The binder covers a face of β-strands and their bordering loops on the S1 motif domain of the Arabidopsis thaliana rRNA biogenesis protein RRP5. Exposed phenylalanines lie on the strands, with charged and polar side chains around them. The binder is a nanobody, and both chains are numbered sequentially, without an antibody numbering scheme. All structures here are computed, and every statement about binding rests on a predicted score for the interface, with nothing measured.

Target sequence: GLVTHGWITKIEKHGCFVRFYNGVQGFVPRFELGLEPGSDPDSVFHVGEVVKCRVTSAVHGTQRITLSFM

Starting nanobody: QVQLVESGGGLVQAGGSLRLSCAASGLVSIIANMAWFRRAPGKEREFVAAILWKFGYTYYADSVKGRFTISRDHAKNTVSLQMNSLRPEDTAVYYCAASDRYLPDDDIKPENFDYWGQGTRVTVSA

The two are predicted to dock like this:
């Protein structure tokens, strides 16, 4: 549930990768991007864009972090 | 912490098919990416296919698109590689690998994977 800001480092058809100040990176799956059906993520977002995101899952002791823009 | 065991390698004629399997055990809840890499004689390991374990999104090397399919089975903690229309240049030792972090497609490289199987040999004869 943590809400924080990071910047997009990579945009793929399956989702976006976001990095935070501590160097940790998380993944926003496509269905959590808030896009209209059929929209491509790269038509809405760009690398370097600062985004607000919510942590939906983090596996303790790992860097397996999932995020949501919604 | 995660152990990976590959199976399904063998000898097959060009145009044939094989199905590789990779069983994961141990602390499998940490797995973010699963991938197949291969090493042909005298070459470095190269990316073949990968899957985001939780979400099922797949990535393929251009050389195998349309011929190979990666899939997962959560109940058995396995990932499989269905290899169709095999060619002699597919001859290699195939390795299963796992990472505990999500990797974008251009970071799916051997150095970014922490857990490795021992490999299974695939030989494709002309």
């Amino acid at each position: 549930g943590l809400v924080t800001h990071g910047w997009i480092t990579k945009i793929e058809k399956h989702g976006c990768f976001v990095r935070f100040y501590n160097g940790v990176q998380g993944f926003v799956p496509r269905f959590e991007l808030g896009l209209e059906p059929g929209s491509d993520p790269d038509s809405v977002f760009h690398v370097g864009e600062v985004v607000k995101c919510r942590v939906t899952s983090a596996v303790h002791g790992t860097q397996r972090i999932t995020l949501s823009f919604m | 912490q995660v152990q990976l065991v590959e199976s399904g390698g063998g000898l097959v004629q060009a145009g044939g098919s094989l199905r590789l399997s990779c069983a994961a055990s141990g602390l499998v809840s940490i797995i973010a990416n699963m991938a197949w890499f291969r090493r042909a004689p005298g070459k470095e390991r190269e990316f073949v296919a990968a899957i985001l374990w939780k979400f099922g999104y797949t990535y393929y090397a251009d050389s195998v698109k349309g011929r190979f399919t990666i899939s997962r089975d959560h109940a058995k903690n396995t990932v499989s590689l269905q290899m169709n229309s095999l060619r002699p240049e597919d001859t290699a030792v195939y390795y299963c690998a796992a990472s505990d972090r999500y990797l974008p497609d251009d970071d799916i490289k051997p150095e970014n994977f922490d857990y490795w199987g021992q490999g299974t040999r695939v030989t494709v004869s002309a």

At the start, CDR1 lies against target T62 and R64, and CDR2 covers target F27 and its surroundings. CDR3 stretches from target R64 across to target F17 and K10. Each variant is made from the parent sequence, meaning the best design so far, and is compared with it. Mutations are always in the binder, and target residues are labelled as such.

I31D in CDR1 with Y57T in CDR2 scores far below the parent sequence. In the parent, I31 only grazes target R64, while the Y57 ring rests on target H14 and F27. The variant cannot be placed reliably on the target, so its contacts are unknown. Threonine may be too short to replace the ring, or aspartate may be unwelcome at a formerly hydrophobic position.

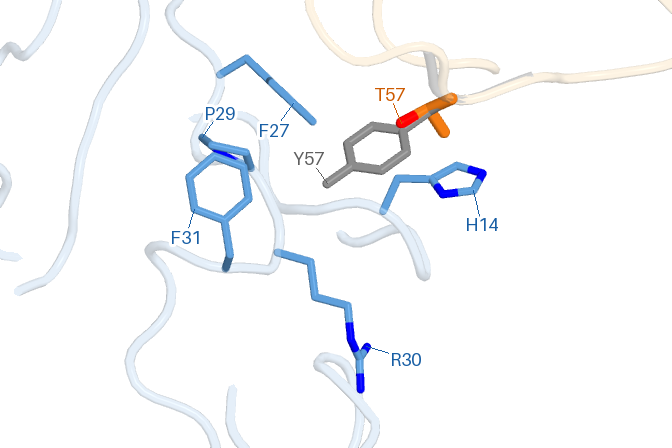
Y57T laid onto the parent's pose beside target H14, F27, P29, R30 and F31, with the old side chain gray, the new one orange and target residues blue. In every panel, a dashed line is a polar contact in that particular model; only those that persist from model to model count as bonds in the text.

F55Y in CDR2 with D100T in CDR3 scores about level with the parent sequence, which is kept. Y55 still covers target F27, P29 and F31, although it loses target T66. T100, like the aspartate, lies against target T62 and shares a main-chain hydrogen bond with target R64, a bond that needs no particular side chain. Elsewhere, I31 gains a backbone hydrogen bond to that arginine and Y102 loses its hydrogen bond to it. Both replacements appear to preserve most of what the old residues do.

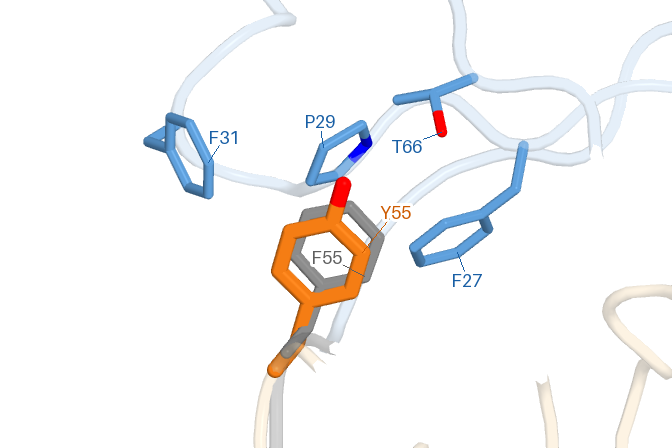
F55Y with target F27, P29, F31 and T66.

Y102I, in CDR3, is predicted to impair binding and is set aside. The tyrosine packs against target F27, R64 and I65 and hydrogen bonds to the arginine. Isoleucine reaches target F17, F27 and R64, but gives up target I65 and the hydrogen bond. A branched aliphatic side chain suits these hydrophobic neighbours, yet it seems only a partial substitute for a broad ring with a polar tip.

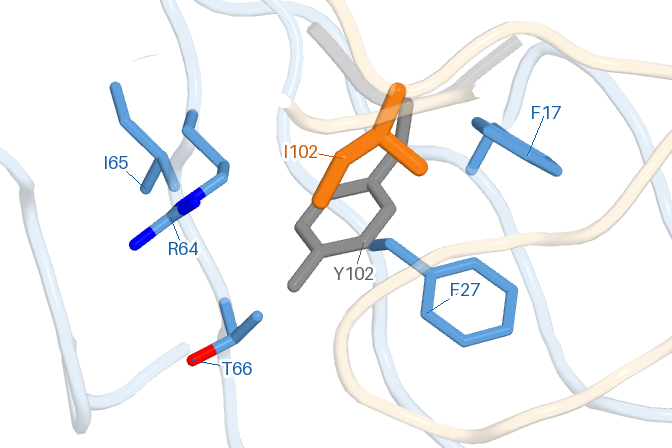
Y102I among target F17, F27, R64, I65 and T66.

L52I, in CDR2, is predicted to improve binding, and this variant becomes the parent sequence. Both isomers touch target F27, so the direct contact does not explain the gain. The differences appear nearby: Y102 picks up target F17 and moves its hydrogen bond from target R64 to target T66, while I31 gains a backbone hydrogen bond to target R64. Branching closer to the main chain may let the loops settle differently around the target's aromatic patch.

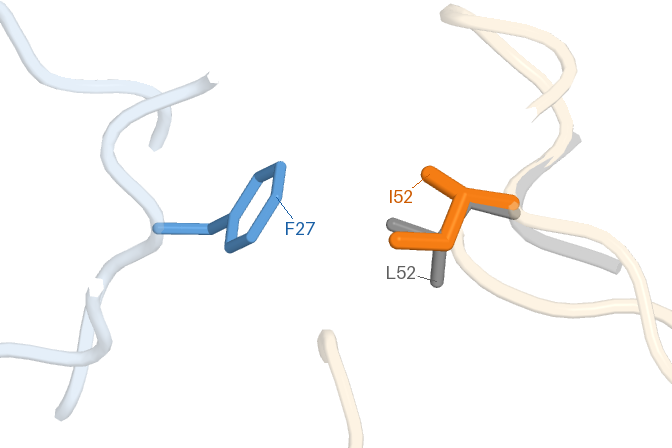
L52I beside target F27.

With I52A and F55L together, the nanobody is predicted to bind much worse. A52 has no lasting contact with the target. L55 keeps target F27 but no longer reaches target P29, F31 or T66. Y102 also shifts, losing target I65 and touching target T66 without a hydrogen bond. Shrinking both CDR2 side chains probably leaves this hydrophobic surface poorly covered, though their shares of the loss cannot be separated.

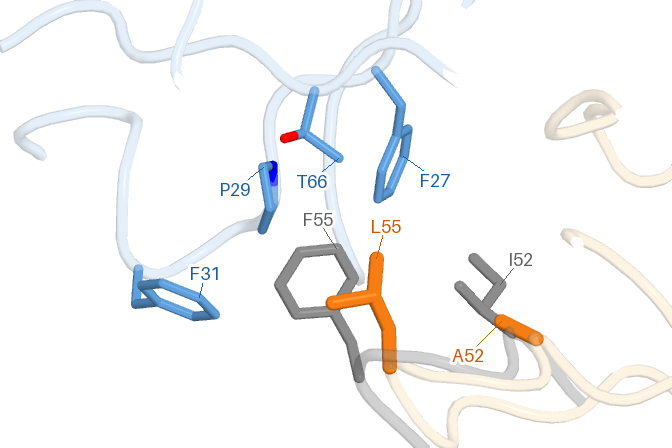
I52A and F55L with target F27, P29, F31 and T66.

Y57F with D100E scores above the parent sequence, and both mutations carry forward. F57 retains target H14 and F27 and adds target P29 and F31. E100 keeps the main-chain hydrogen bond with target R64 but leaves target T62, and Y102 now packs against target T66 as well as bonding to it. Removing the hydroxyl plausibly lets the ring at 57 sit closer to the nonpolar proline and phenylalanine, but the glutamate may also contribute.

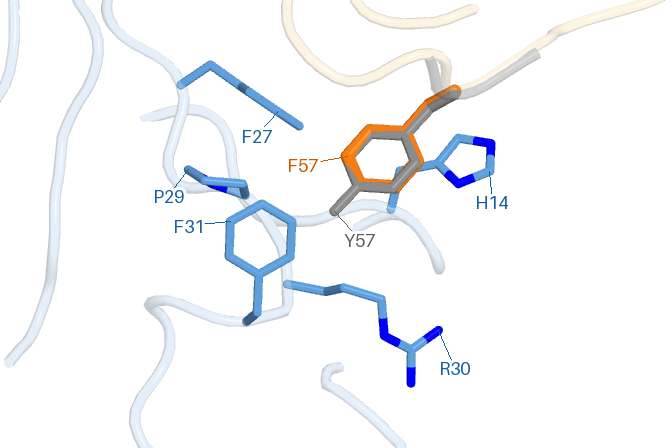
Y57F next to target H14, F27, P29, R30 and F31.

Y102V is predicted to impair binding severely. The parent's tyrosine now spans target F17, F27, R64, I65 and T66, with a hydrogen bond to the threonine. With valine, no dependable binding arrangement emerges. The loss is larger than that for isoleucine in an earlier parent, which suggests that a still shorter side chain cannot reach across these strands.

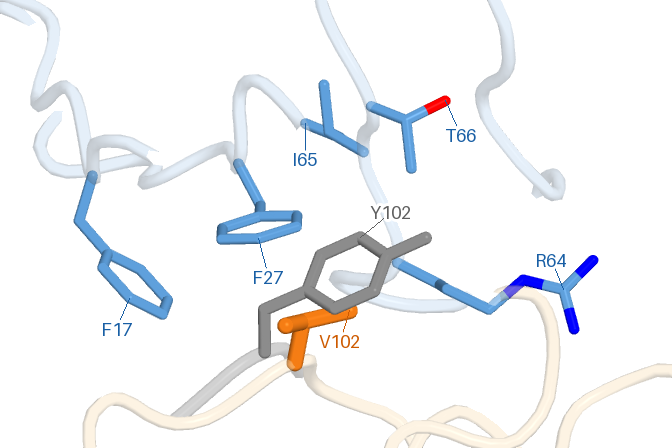
Y102V with target F17, F27, R64, I65 and T66.

The CDR3 pair R101Y and Y102L scores far below the parent sequence. Y101 lies against target Q63 as the arginine does, but L102 only skims target F17, Q25, F27, I65 and T66. The main-chain hydrogen bond between E100 and target R64 also disappears. A new hydrogen bond from K54 to target S57 and packing of D105 on target E12 do not make up the difference. Loose packing at 102 is a likely cause, although an effect of Y101 cannot be excluded.

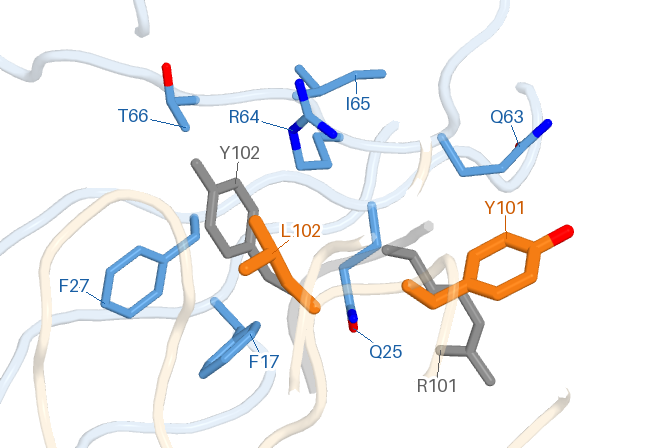
R101Y and Y102L with target F17, Q25, F27, Q63, R64, I65 and T66.

The CDR1 variant A32G is predicted to bind far worse. The alanine methyl group rests against target R64, which glycine hardly reaches. The backbone hydrogen bonds around that arginine rearrange, involving I30 and E100, and Y102 loses target I65. The methyl may help hold the arginine between CDR1 and CDR3, and the flexibility of glycine may loosen the loop as well.

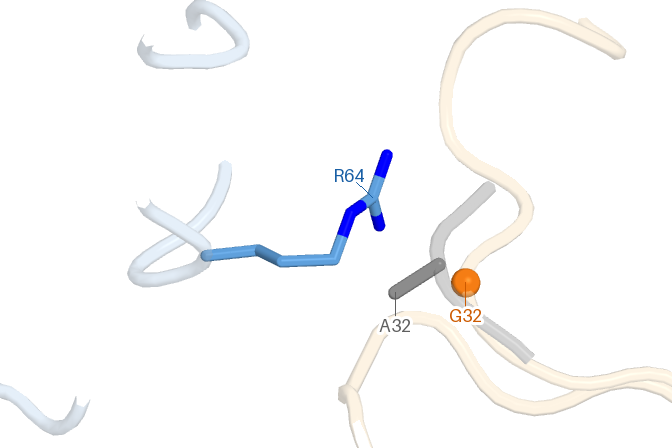
A32G beside target R64.

A32Q, at the same position, also scores far below the parent sequence. A long polar side chain replaces the methyl against target R64, and the modelled complex is too uncertain to interpret. Taken with the glycine result, this suggests a small space that alanine fills and glutamine overcrowds. A32 stays.

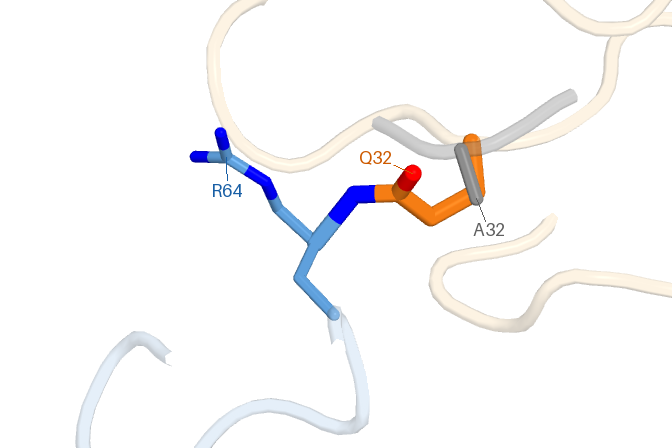
A32Q beside target R64.

R101N with Y102W is predicted to bind worse than the parent sequence. N101 gives up target Q63 and only brushes target Q25. W102 spreads over target F17, Q25, G26, F27, R64 and T66 and makes a backbone hydrogen bond to target Q25. It lacks the tyrosine's contact with target I65 and its hydrogen bond to target T66, and the backbone bonds around target R64 are reshuffled. A large aromatic ring can apparently be accommodated, but its broad coverage does not offset what the pair loses.

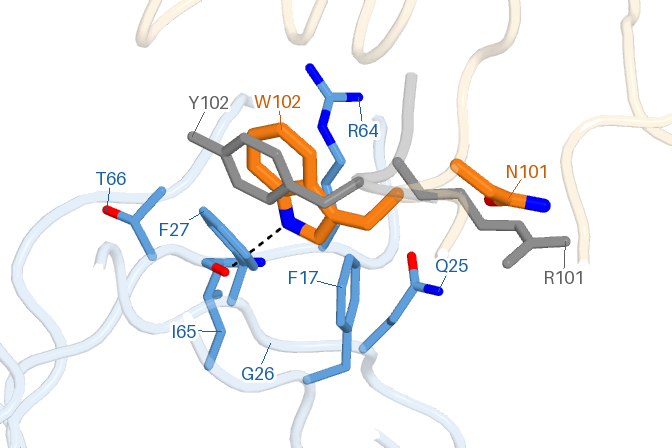
R101N and Y102W with target F17, Q25, G26, F27, R64, I65 and T66.

Combining F55W in CDR2 with D106W in CDR3 is predicted to impair binding greatly. In the parent, F55 fits against target F27, P29, F31 and T66, and D106 forms a salt bridge with target K10. The variant has no trustworthy placement. The indole at 55 may be too bulky, and tryptophan at 106 cannot pair with the lysine's charge, so either mutation could be responsible.

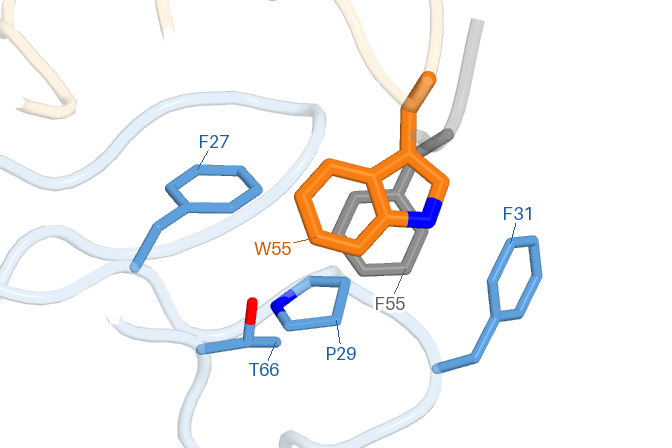
F55W with target F27, P29, F31 and T66.

F55I with L103F scores far below the parent sequence. Isoleucine removes the flat ring that covers target F27, P29 and F31, while phenylalanine enlarges a CDR3 residue that only grazes target F17. The new contacts cannot be read with confidence. The result fits a preference for a phenyl-sized ring at 55, but crowding at 103 is also possible.

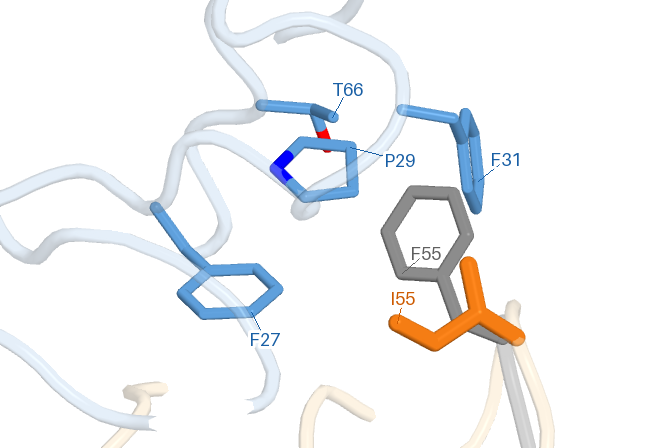
F55I laid onto the parent's pose, with target F27, P29, F31 and T66.

The variant carrying I31Y and Y102R is predicted to bind much worse. The parent's I31 makes a backbone hydrogen bond to target R64, and Y102 lies between that arginine and the target's phenylalanines. No convincing complex is obtained for the variant. Arginine at 102 would put a positive charge beside target R64 and remove aromatic packing, while the larger residue at 31 might separately disturb CDR1.

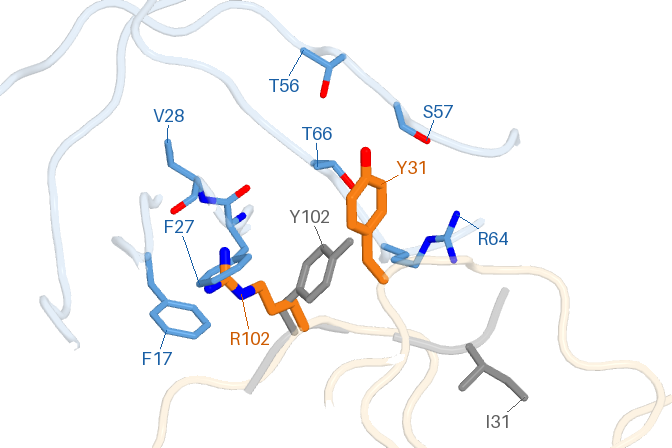
I31Y and Y102R laid onto the parent's pose, with target F17, F27, V28, T56, S57, R64 and T66.

I31V leaves predicted binding essentially unchanged, and the parent sequence keeps its isoleucine. Valine makes the same backbone hydrogen bond to target R64. Since the contact runs through the main chain, a slightly smaller side chain that is still hydrophobic and β-branched seems to serve equally well.

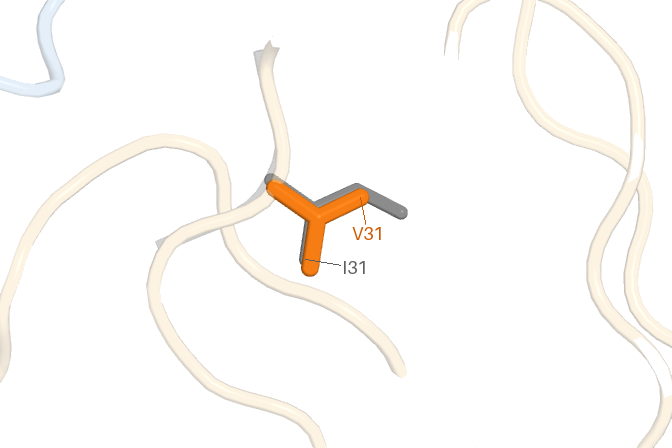
I31V, with no target residue near enough to be drawn.

P104V, in CDR3, scores far below the parent sequence. Proline sits against target K10 and F17, just ahead of D105 and D106, which both form salt bridges with that lysine. The valine variant cannot be positioned with confidence. Valine is similarly small and nonpolar, so the loss points to proline's ring, which may both fit this surface and hold the turn that presents the aspartates.

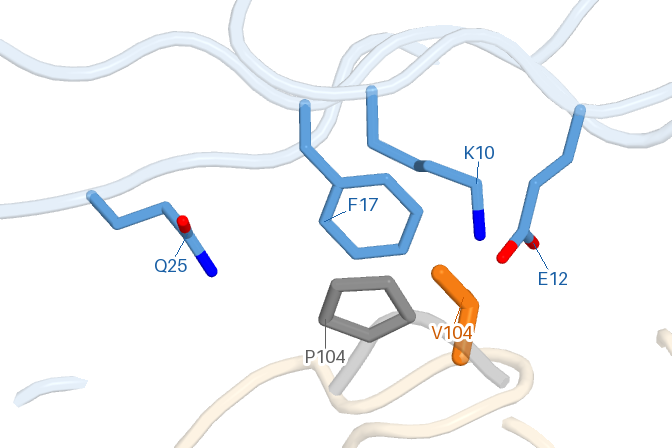
P104V laid onto the parent's pose, with target K10, E12, F17 and Q25.

Y102T together with P104A is predicted to impair binding sharply. The pair removes the tyrosine ring that spans the target's strands and the proline that meets target K10 and F17, and the resulting model is unreliable. Threonine has a hydroxyl but is probably too short to place it where tyrosine does. The outcome agrees with the earlier single mutations at both positions.

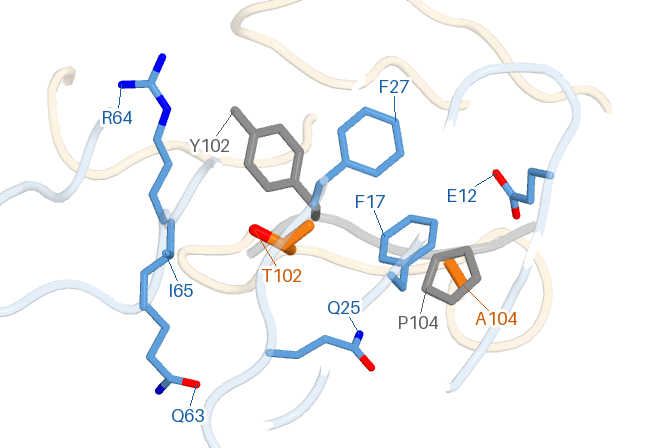
Y102T and P104A with target E12, F17, Q25, F27, Q63, R64 and I65.

E100V with I108L, both in CDR3, is predicted to bind better and becomes the parent sequence. V100 packs against target Q63, in place of the glutamate's main-chain hydrogen bond with target R64, and D105 gains packing on target E12. Neither isoleucine nor leucine at 108 makes a persistent target contact. A compact, uncharged residue may fit better beside the target loop, but an indirect effect of L108 on the shape of CDR3 remains possible.

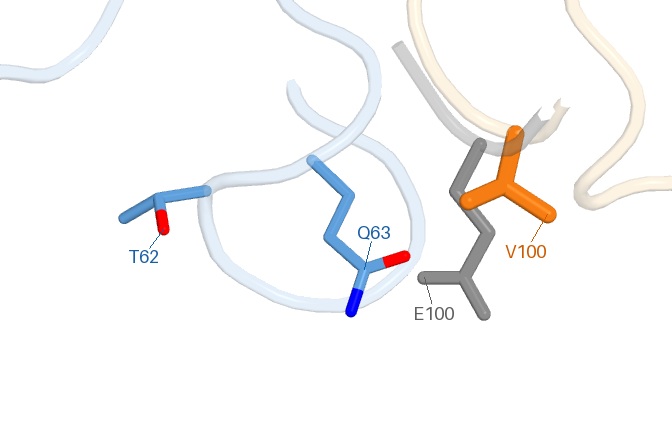
E100V beside target T62 and Q63.

F57W scores far below this parent sequence. Tryptophan touches the same target residues as phenylalanine, namely H14, F27, P29 and F31. However, the neighbouring T58 loses its backbone hydrogen bond to target H14, and Y102 no longer packs against target T66. The larger ring may push CDR2 away from the surface, keeping its own contacts at the expense of others.

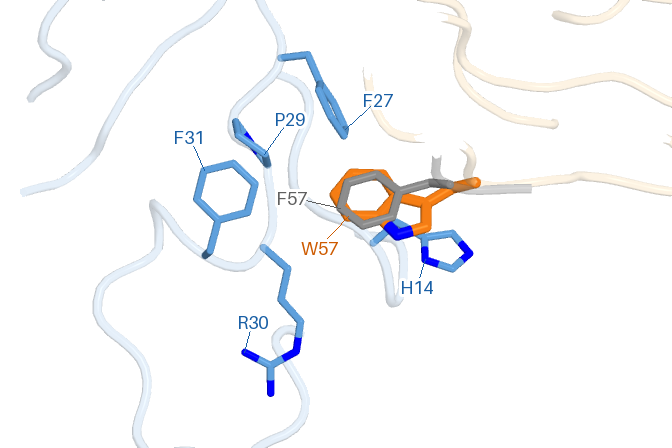
F57W with target H14, F27, P29, R30 and F31.

The best design overall is the variant that introduces E100V and I108L. Relative to the start it carries L52I, Y57F, D100V and I108L. It scores far above the starting nanobody, and its interface is predicted with confidence.

Final nanobody: QVQLVESGGGLVQAGGSLRLSCAASGLVSIIANMAWFRRAPGKEREFVAAIIWKFGFTYYADSVKGRFTISRDHAKNTVSLQMNSLRPEDTAVYYCAASVRYLPDDDLKPENFDYWGQGTRVTVSA

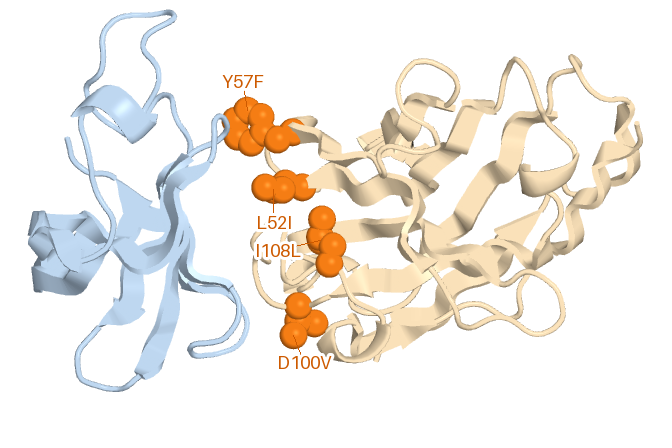
The whole final complex, with the target pale blue, the binder pale orange and the side chains that differ from the start shown as orange spheres.

The predictions favor a binder that covers target F27 and its neighbours with closely sized hydrophobic side chains. In CDR2, that means isoleucine at 52 and phenylalanines at 55 and 57, both rings extending to target P29 and F31. Tyrosine appears tolerable at 55. In CDR3, tyrosine at 102 is preferred over every replacement tried, probably because it both spans the strands and hydrogen bonds to target T66.

Around this core, the predictions favor alanine at 32 against target R64, with the CDR1 backbone supplying hydrogen bonds and either isoleucine or valine at 31. At the other edge, proline is favored at 104, and the best design retains D105 and D106 against target K10 and Y59 against target E12 and H14, although none of those three is tested alone. Position 100 accepts several side chains, with valine scoring best in the company of L108.

The changes to avoid are an aliphatic side chain at 102, glycine or glutamine at 32, tryptophan at 57 and loss of the proline at 104. Variants with an aliphatic residue or tryptophan at 55 are also predicted to bind much worse, though each carries a second mutation that may share the blame.